Designing an antibody against SdhE

The target is FAD assembly factor SdhE from an Alphaproteobacteria bacterium, whose residues carry no prefix: MTANDRPDLERRRKRLRYGSWHRGMREVDLVLGRFADAHLDGFGERELDQFERILAHGDPDLYAWICGRQPLPAELDNDVMELIMNFKFAVHGTENK

The starting antibody Fv has heavy (H:) and light (L:) chains, each numbered sequentially: VH: EVQLVESGGGLVQPGGSLRLSCAASGFNIRIYAVHWVRQAPGKGLEWVGWILGSVGETNYADSVKGRFTISADTSKNTAYLQMNSLRAEDTAVYYCARMRSYPPSPGSSEEKSSYWGQGTLVTVSS VL: DIQMTQSPSSLSASVGDRVTITCRASQDINYTLAWYQQKPGKAPKLLIYSAYILLSGVPSRFSGSGSGTDFTLTISSLQPEDFATYYCQQWGKLPTTFGQGTKVEIK

Structure prediction before any mutation:
Amino acid sequence: MTANDRPDLERRRKRLRYGSWHRGMREVDLVLGRFADAHLDGFGERELDQFERILAHGDPDLYAWICGRQPLPAELDNDVMELIMNFKFAVHGTENK
Amino acid sequence: EVQLVESGGGLVQPGGSLRLSCAASGFNIRIYAVHWVRQAPGKGLEWVGWILGSVGETNYADSVKGRFTISADTSKNTAYLQMNSLRAEDTAVYYCARMRSYPPSPGSSEEKSSYWGQGTLVTVSS
Amino acid sequence: DIQMTQSPSSLSASVGDRVTITCRASQDINYTLAWYQQKPGKAPKLLIYSAYILLSGVPSRFSGSGSGTDFTLTISSLQPEDFATYYCQQWGKLPTTFGQGTKVEIK
């Protein structure tokens, strides 16, 4: 049985994908929205929990962490955050401003 | 314990090919990018390229584009560097490494934030 | 590509000396700069990340500073185990690039 056979996970992925695209800060929307499009279909409950924990933070904090301006808090040092941090190079190029 | 072990180095003639392996343990190469870095004898460090195993995305230094290919077998937790059309200037110790692209968590050790293999020597000569 | 230039290429110093190594980026890289130590026959070891974040387990005599294009690694009181080659690395843009290295020799 694949993750795509579980309607509760598929509904959760749709909700989190929508939230990722509709944050309000353009730079964060582009990283997280494109990340969600690329990865969420492959996420199980653990990864979705980690992603939702990340999305619970405000855009200025997320931007500072994603662009590396501030150290990542310990509670967000997880596998999904690692994927996001590497994904930013695929989407935006590599400038941190 | 995080470990990376390179293998497959050796002597090869110019124009030849060689495949290096990077066996990873203690982390999932589907999640963490694996980088290849080389160091010619008596010289500095030169980044070769990287792969993110979850999506298969790669990037390469200009000096090796078109000649080198990085791949991964996530079921074996192993990355590969296929080197074709080798030149004398490709002679180096080749490292694979896990590097962070962001500041580590407070209290992290350097071992948690950057892990390197011991390297494998590739010698390209007639 | 972003070129990283280190100064000096080499230096000799006595135990207890303050040592300063500089690294200049050809473009603004904000703070996306790491410092590595490499001893002969060994793989590089990360000391400092994001220009000034000292990793746990790295002796407190090491420090980093700078942002933008100019960065400094300082060893406040040089110890015999600190002879090594030091590299800066920018990680803000692919391809990630290293400085040419600074060899520190103990008198």
């Amino acid at each position: 049985m694949t993750a795509n056979d579980r309607p509760d996970l598929e509904r959760r992925r749709k909700r989190l994908r929508y939230g990722s695209w509709h944050r309000g800060m353009r730079e964060v929307d582009l990283v997280l929205g494109r990340f969600a499009d690329a990865h969420l279909d492959g996420f199980g409950e653990r990864e979705l929990d980690q992603f939702e924990r990340i999305l619970a933070h405000g855009d200025p904090d997320l931007y500072a962490w994603i662009c590396g301006r501030q150290p990542l808090p310990a509670e967000l040092d997880n596998d999904v955050m690692e994927l996001i941090m590497n994904f930013k190079f695929a989407v935006h190029g590599t400038e941190n401003k | 314990e995080v470990q990376l072990v390179e293998s497959g180095g050796g002597l090869v003639q110019p124009g030849g090919s060689l495949r290096l392996s990077c066996a990873a343990s203690g982390f999932n190469i589907r999640i963490y990018a694996v980088h290849w870095v080389r160091q010619a004898p008596g010289k500095g460090l030169e980044w070769v390229g990287w792969i993110l195993g979850s999506v298969g995305e790669t990037n390469y230094a200009d000096s090796v584009k078109g000649r080198f290919t990085i791949s991964a077998d996530t079921s074996k937790n192993t990355a590969y560097l296929q080197m074709n059309s080798l030149r004398a200037e490709d002679t180096a110790v080749y490292y694979c490494a896990r590097m962070r692209s962001y500041p580590p968590s407070p209290g992290s050790s350097e071992e948690k934030s950057s892990y390197w293999g011991q390297g494998t020597l590739v010698t390209v000569s007639s | 590509d972003i070129q990283m230039t280190q100064s000096p290429s080499s230096l000799s110093a006595s135990v207890g000396d303050r040592v300063t190594i500089t690294c200049r980026a050809s473009q603004d890289i904000n703070y996306t700069l790491a410092w590595y130590q490499q001893k002969p026959g060994k793989a590089p070891k990360l000391l400092i990340y994001s220009a000034y974040i000292l990793l746990s387990g790295v002796p407190s005599r090491f420090s980093g500073s700078g942002s933008g294009t100019d960065f400094t690694l300082t060893i406040s009181s040089l110890q015999p185990e600190d002879f090594a080659t030091y590299y800066c690395q920018q990680w803000g843009k692919l391809p990630t690039t290293f400085g040419q290295g600074t060899k520190v020799e103990i008198k």

All structures and changes in binding described here are predictions, not measurements.

What do L:W91F and L:L94H do in CDR-L3? They come out behind the starting design, the first reference, in the prediction. L:W91 grazes G68 and F89, and L:L94 rests against F89. The variant cannot be placed reliably, but a more polar histidine may be a poor neighbour for that phenylalanine.

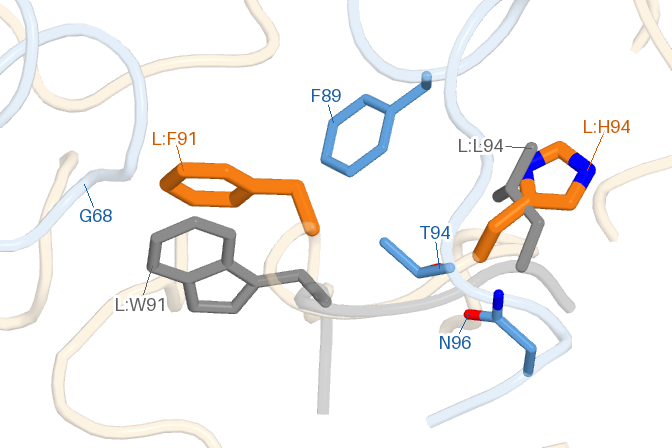
L:L94H and L:W91F near G68 and F89, with old side chains gray, new ones orange and target residues blue. Only one of the repeated predictions is pictured each time, with dashes for its possible hydrogen bonds; the text follows the consensus of the predictions, so the two can differ.

How do H:L52G, H:S105D, L:N30Y and L:T32V fare? The result is a predicted loss, with an uncertain pose. Glycine removes the side chain that meets N86, and aspartate puts a negative charge near D77. Either could hurt, while the original light-chain residues only brush R69 and C67.

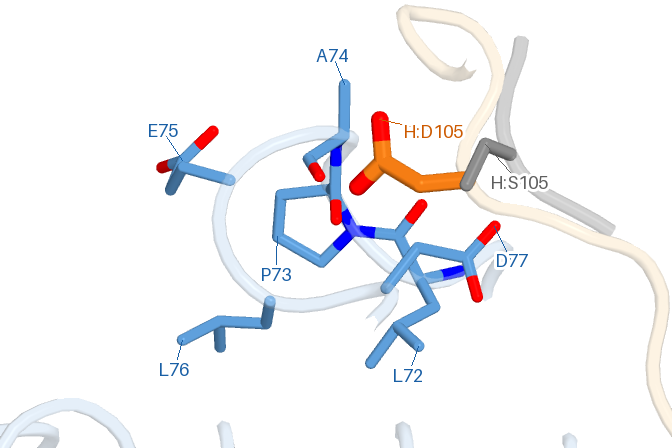
H:S105D, laid onto the reference pose, near L72 and D77.

What about H:I31P, H:R100S and H:S101V, in CDR-H1 and CDR-H3? Predicted affinity is lower. In the reference, H:I31 lies against D79, E82 and L83, H:R100 forms a salt bridge with D77, and H:S101 hydrogen-bonds to N86 and K88. No dependable pose emerges, though serine cannot replace arginine's charge.

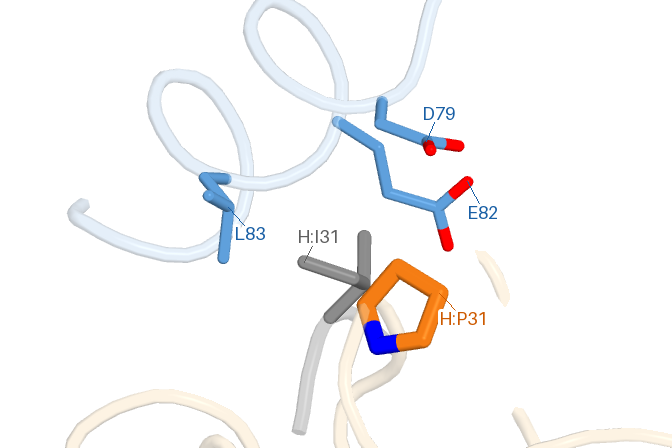
H:I31P beside D79, E82 and L83.

What follows from H:Y102R, H:P103F and L:L94Y? This step falls behind in the prediction, and its placement is unclear. H:Y102 fits against L72 and M85 while hydrogen-bonding to D77 and E82, a mixed role that arginine may fill poorly. The aromatic replacements could also crowd G68, P71 or F89.

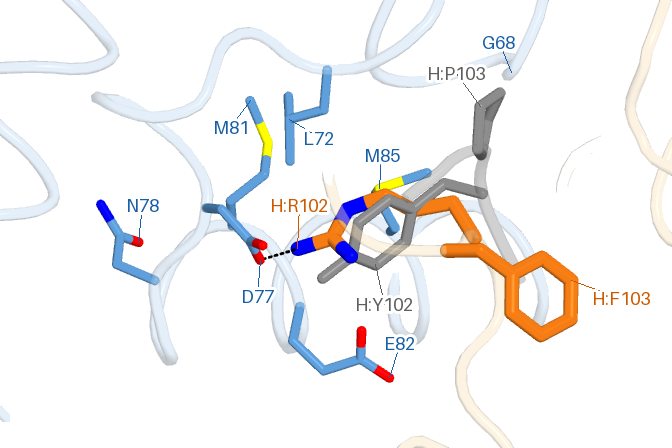
H:Y102R and H:P103F with G68, L72, D77, E82 and M85.

Where do H:S54G, H:S101P, L:N30Y and L:L94I lead? They bring a predicted gain and become the reference. L:Y30 rests on R69, which asparagine only skimmed, and L:I94 reaches beyond F89 to A90 and G93. H:G54 leaves the target, while nearby H:E57 gains a hydrogen bond to the target's H39. The broader packing may outweigh the hydrogen bonds lost at H:101 and H:Y102, but no single change can be credited.

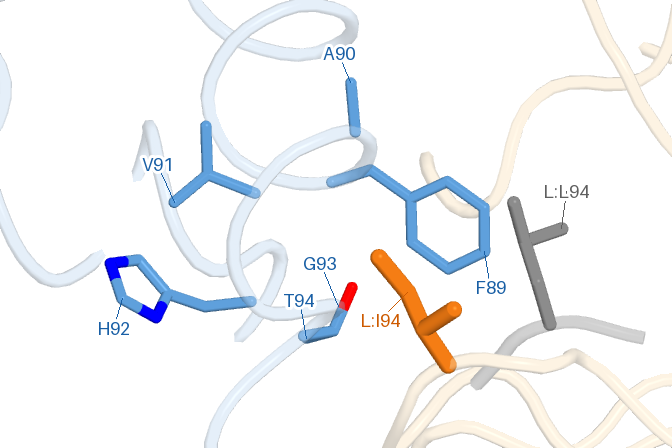
L:L94I against F89, A90 and G93.

What happens with H:G54S, H:S105P and H:K112R? The prediction puts them behind. H:R112 adds salt bridges to D77 and D79, where lysine had no lasting contact. However, H:P105 trades serine's hydrogen bonds with L72 and D77 for packing alone. H:S54 only brushes H39 and L83, and H:E57 loses its bond to H39.

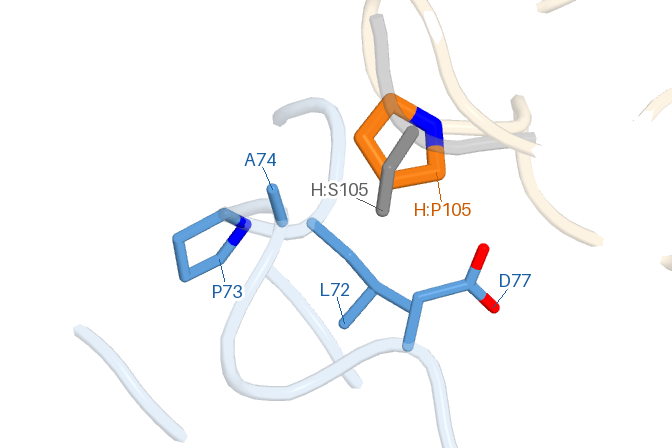
H:S105P beside L72, P73, A74 and D77.

How does the combination of H:P101N, H:S105P, L:K93E and L:I94F do? It is a large predicted loss, with no trustworthy pose. Proline again removes the H:S105 hydroxyl, and L:K93E reverses a charge that pairs with the target's E95. The phenylalanine may also be too bulky beside F89 and A90.

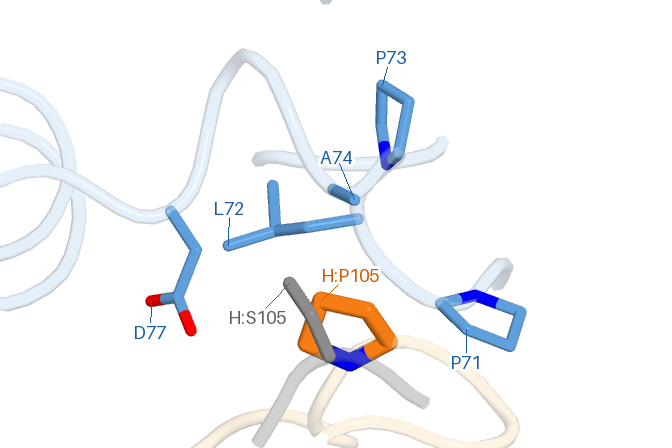
H:S105P near P71, L72 and D77.

And H:E57A with H:S105P and H:K112R? Predicted affinity drops. H:A57 gives up H39 and F87 for a faint touch on A90, while H:R112 pairs with D77. H:P105 once more lacks serine's hydrogen bonds, making it a recurring suspect, although it is never tested alone.

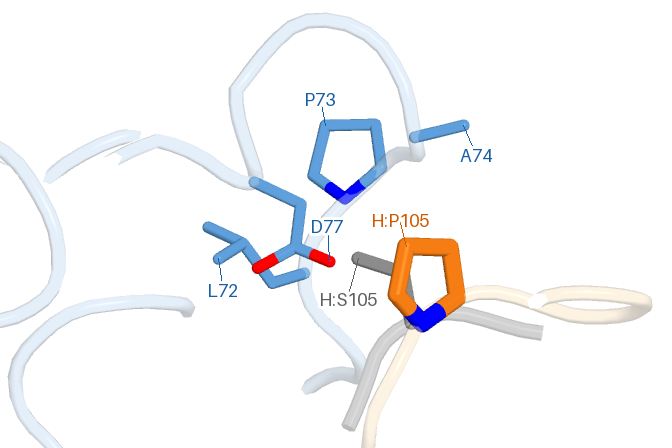
H:S105P with L72, A74 and D77.

What comes of H:K112R, L:W91L and L:G92L? They come out far ahead in the prediction and are carried forward. H:R112 lies against D77 and N78 and forms salt bridges with D77 and D79, its broad positive group suiting this acidic patch. L:L91 loosens contact with F89, while L:L92 reaches G68. The pose shifts, bringing H:P101 against M85 and N86 with a backbone hydrogen bond to K88. Since H:K112R also appears in losing steps, its companions evidently matter.

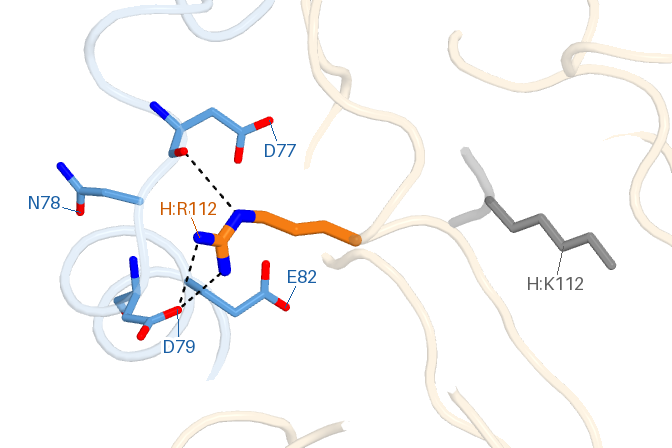
H:K112R with D77, N78 and D79, the old binder laid onto the new pose.

What is the effect of H:Y32G and L:Y30F? Predicted affinity is much lower. Glycine abandons the contact H:Y32 makes with E82. L:F30 still lies against R69 but has no hydroxyl to bond with it, and loses G68. New contacts with E82 from H:R98 and H:Y102 apparently do not compensate.

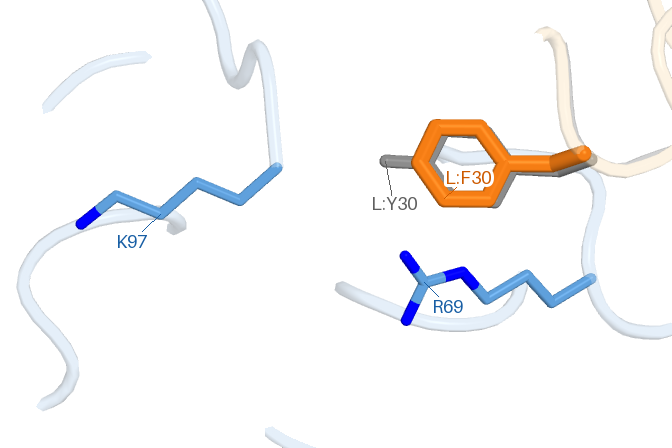
L:Y30F near R69, the old binder laid onto the new pose.

How do H:I31F and H:S109Y compare with the reference? They trail far behind in the prediction. H:F31 keeps D79 and reaches E47 and L83, but loses E82 and the backbone bond to N86. H:Y109 finds no partner. Bonds from H:P101 to K88 and H:Y102 to D77 also vanish, suggesting that the added bulk unsettles the fit.

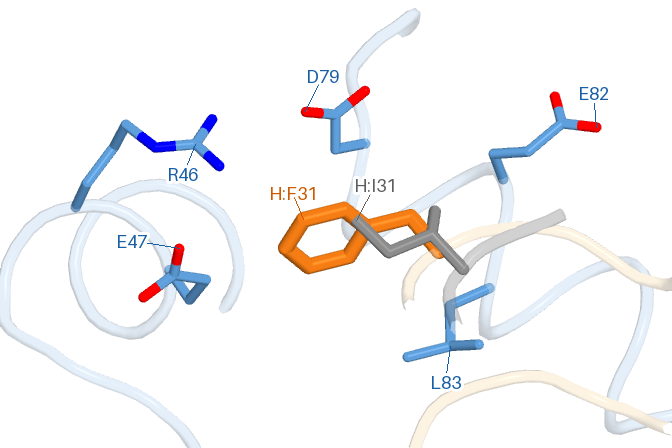
H:I31F among E47, D79, E82 and L83.

What do H:W50F, L:L91Q and L:I94T bring? A predicted loss follows. The smaller H:F50 keeps F89 and A90 but no longer reaches N86, and H:P101 loses its bond to K88. L:Q91 stays peripheral, while L:T94 adds a hydrogen bond to the F89 backbone. Larger nonpolar side chains may suit this helix better.

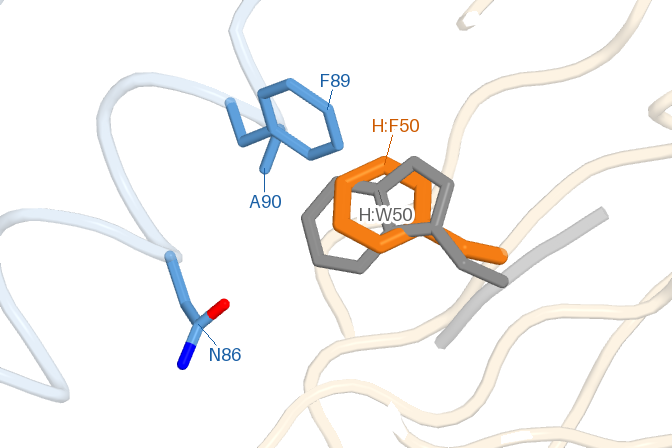
H:W50F beside N86, F89 and A90.

What if CDR-H3 takes H:Y102F, H:S105T and H:R112E? Predicted affinity falls sharply, and the pose is unresolved. Phenylalanine lacks the hydroxyl that bonds to D77 and E82, and threonine adds a methyl beside L72. Glutamate replaces a positive charge facing D77 and D79, so repulsion is plausible.

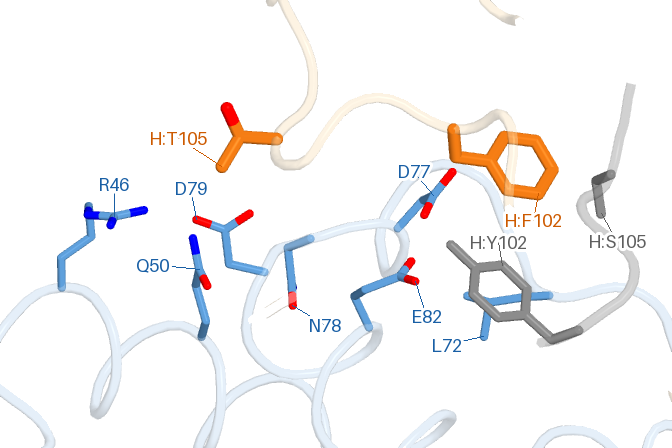
H:Y102F and H:S105T, laid onto the reference pose, near L72, D77 and E82.

How do H:I31Q and H:Y102L turn out? The pair is far behind in the prediction and cannot be positioned with confidence. Glutamine replaces a compact side chain against D79 and E82. Leucine might still meet L72 and M85, but cannot supply tyrosine's hydrogen bonds to the neighbouring acids.

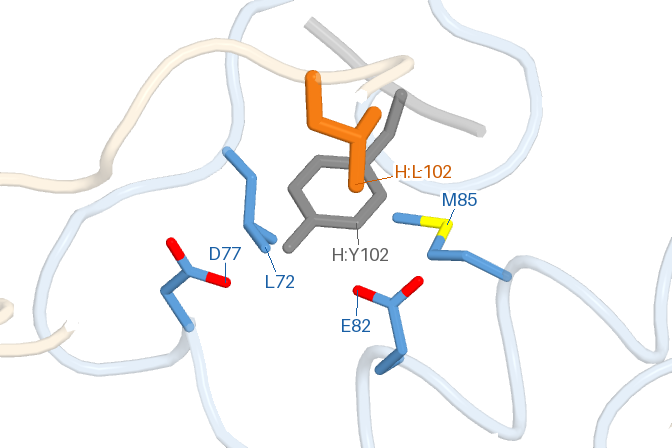
H:Y102L, laid onto the reference pose, with L72, D77, E82 and M85.

What do the CDR-H3 prolines H:S105P and H:G107P do? They give a large predicted loss. H:P105 touches P73, A74 and D77 but, with neither a backbone NH nor a hydroxyl, loses the bonds to L72. H:P107 drifts from A74. Bonds from H:P101, H:Y102 and H:P103 go too, as if the stiffened loop no longer matches the target.

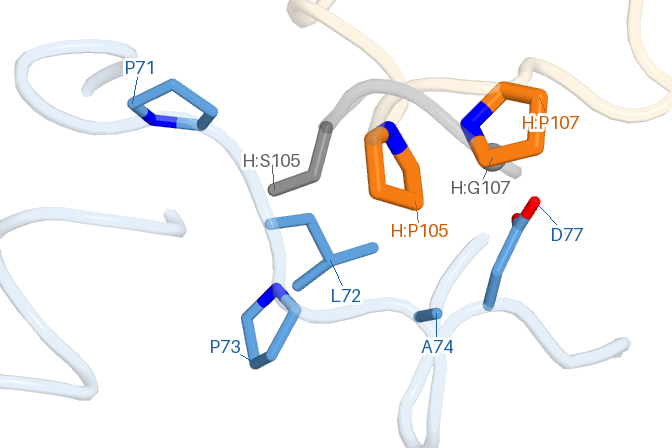
H:S105P and H:G107P near L72, P73, A74 and D77.

Where do H:A33N, H:E57I, H:P103L and L:Y30Q land? They finish well behind in the prediction. H:N33 and H:I57 keep their contacts with N86 and A90. H:L103 retains the backbone bond to L72 but loses P71, and L:Q30 merely skims G68 and R69. Losing those rings may matter, as may H:L52 parting from L83 and N86.

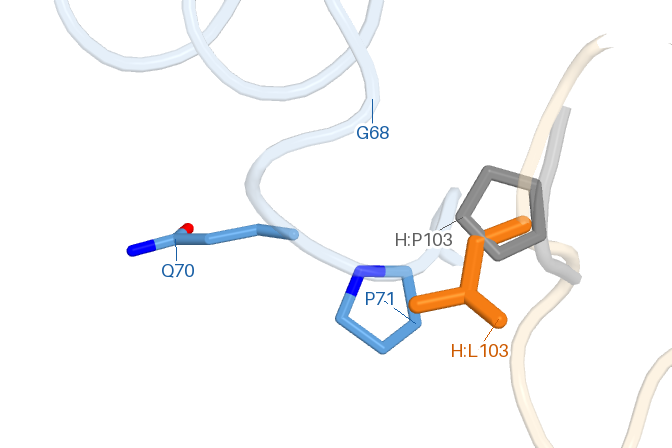
H:P103L near G68, Q70 and P71.

What results from H:R100N and L:Y30F? Predicted affinity is far lower, and the antibody sits differently. Neutral H:N100 loses the salt bridge to D77, while L:F30 moves from G68 and R69 to P71. Both original polar contacts may help fix the orientation.

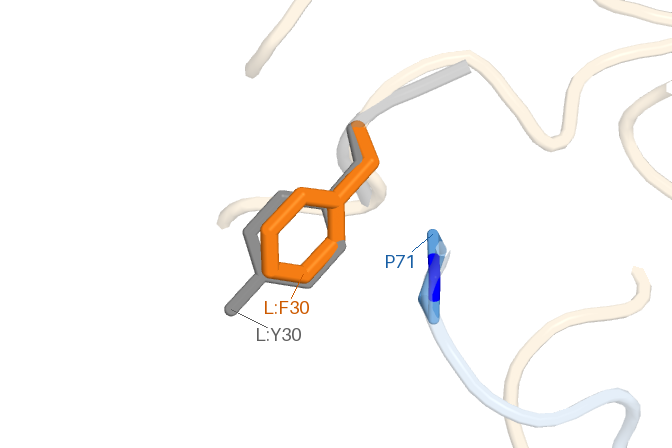
L:Y30F beside P71, the old binder laid onto the new pose.

What about H:G54S and H:E57A in CDR-H2? They come out ahead in the prediction and are kept. H:S54 hydrogen-bonds to H39, H:A57 maintains contact with A90, and H:V55 now meets F87. Each change appeared earlier in a losing step with H:S105P, so the benefit may depend on their pairing or on the rest of the design.

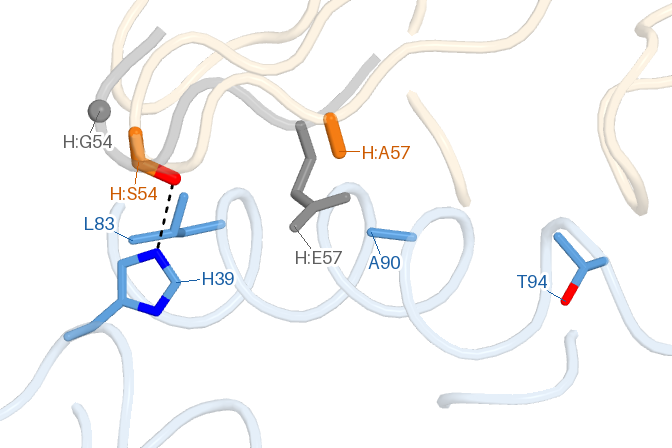
H:E57A and H:G54S with H39, L83 and A90.

This last reference is the best design, far ahead of the start in the prediction and with a confidently modelled interface. It carries H:E57A, H:S101P, H:K112R, L:N30Y, L:W91L, L:G92L and L:L94I, with H:54 back to serine: VH: EVQLVESGGGLVQPGGSLRLSCAASGFNIRIYAVHWVRQAPGKGLEWVGWILGSVGATNYADSVKGRFTISADTSKNTAYLQMNSLRAEDTAVYYCARMRPYPPSPGSSEERSSYWGQGTLVTVSS VL: DIQMTQSPSSLSASVGDRVTITCRASQDIYYTLAWYQQKPGKAPKLLIYSAYILLSGVPSRFSGSGSGTDFTLTISSLQPEDFATYYCQQLLKIPTTFGQGTKVEIK

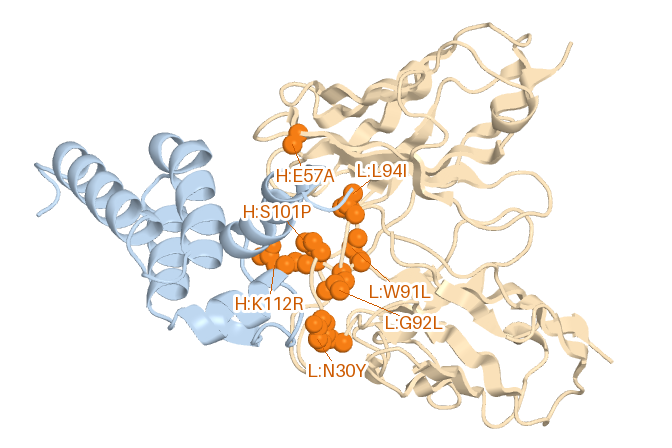
The final complex, with the target pale blue, the binder pale orange and side chains that differ from the start as orange spheres.

What does this target want from a binder? Because changes always come in groups, the preferences are inferred. The predictions favor arginines at H:100 and H:112 facing the acidic patch of D77 and D79, and tyrosine at H:102, whose ring meets L72 and M85 while its hydroxyl reaches D77. Proline at H:103 and serine at H:105 hold the backbone of L72, and tyrosine at L:30 offers R69 both a ring and a hydrogen bond.

Along the helix from D79 to A90, the predictions favor closely fitting, mostly nonpolar side chains: H:I31, H:Y32, H:W50, H:L52, H:A57, H:P101 and L:I94. At the edges, H:S54 bonds to H39 and L:L92 covers G68. They disfavor proline at H:105, acidic residues facing D77, extra bulk at H:31, and removing the hydroxyl of H:Y102 or L:Y30.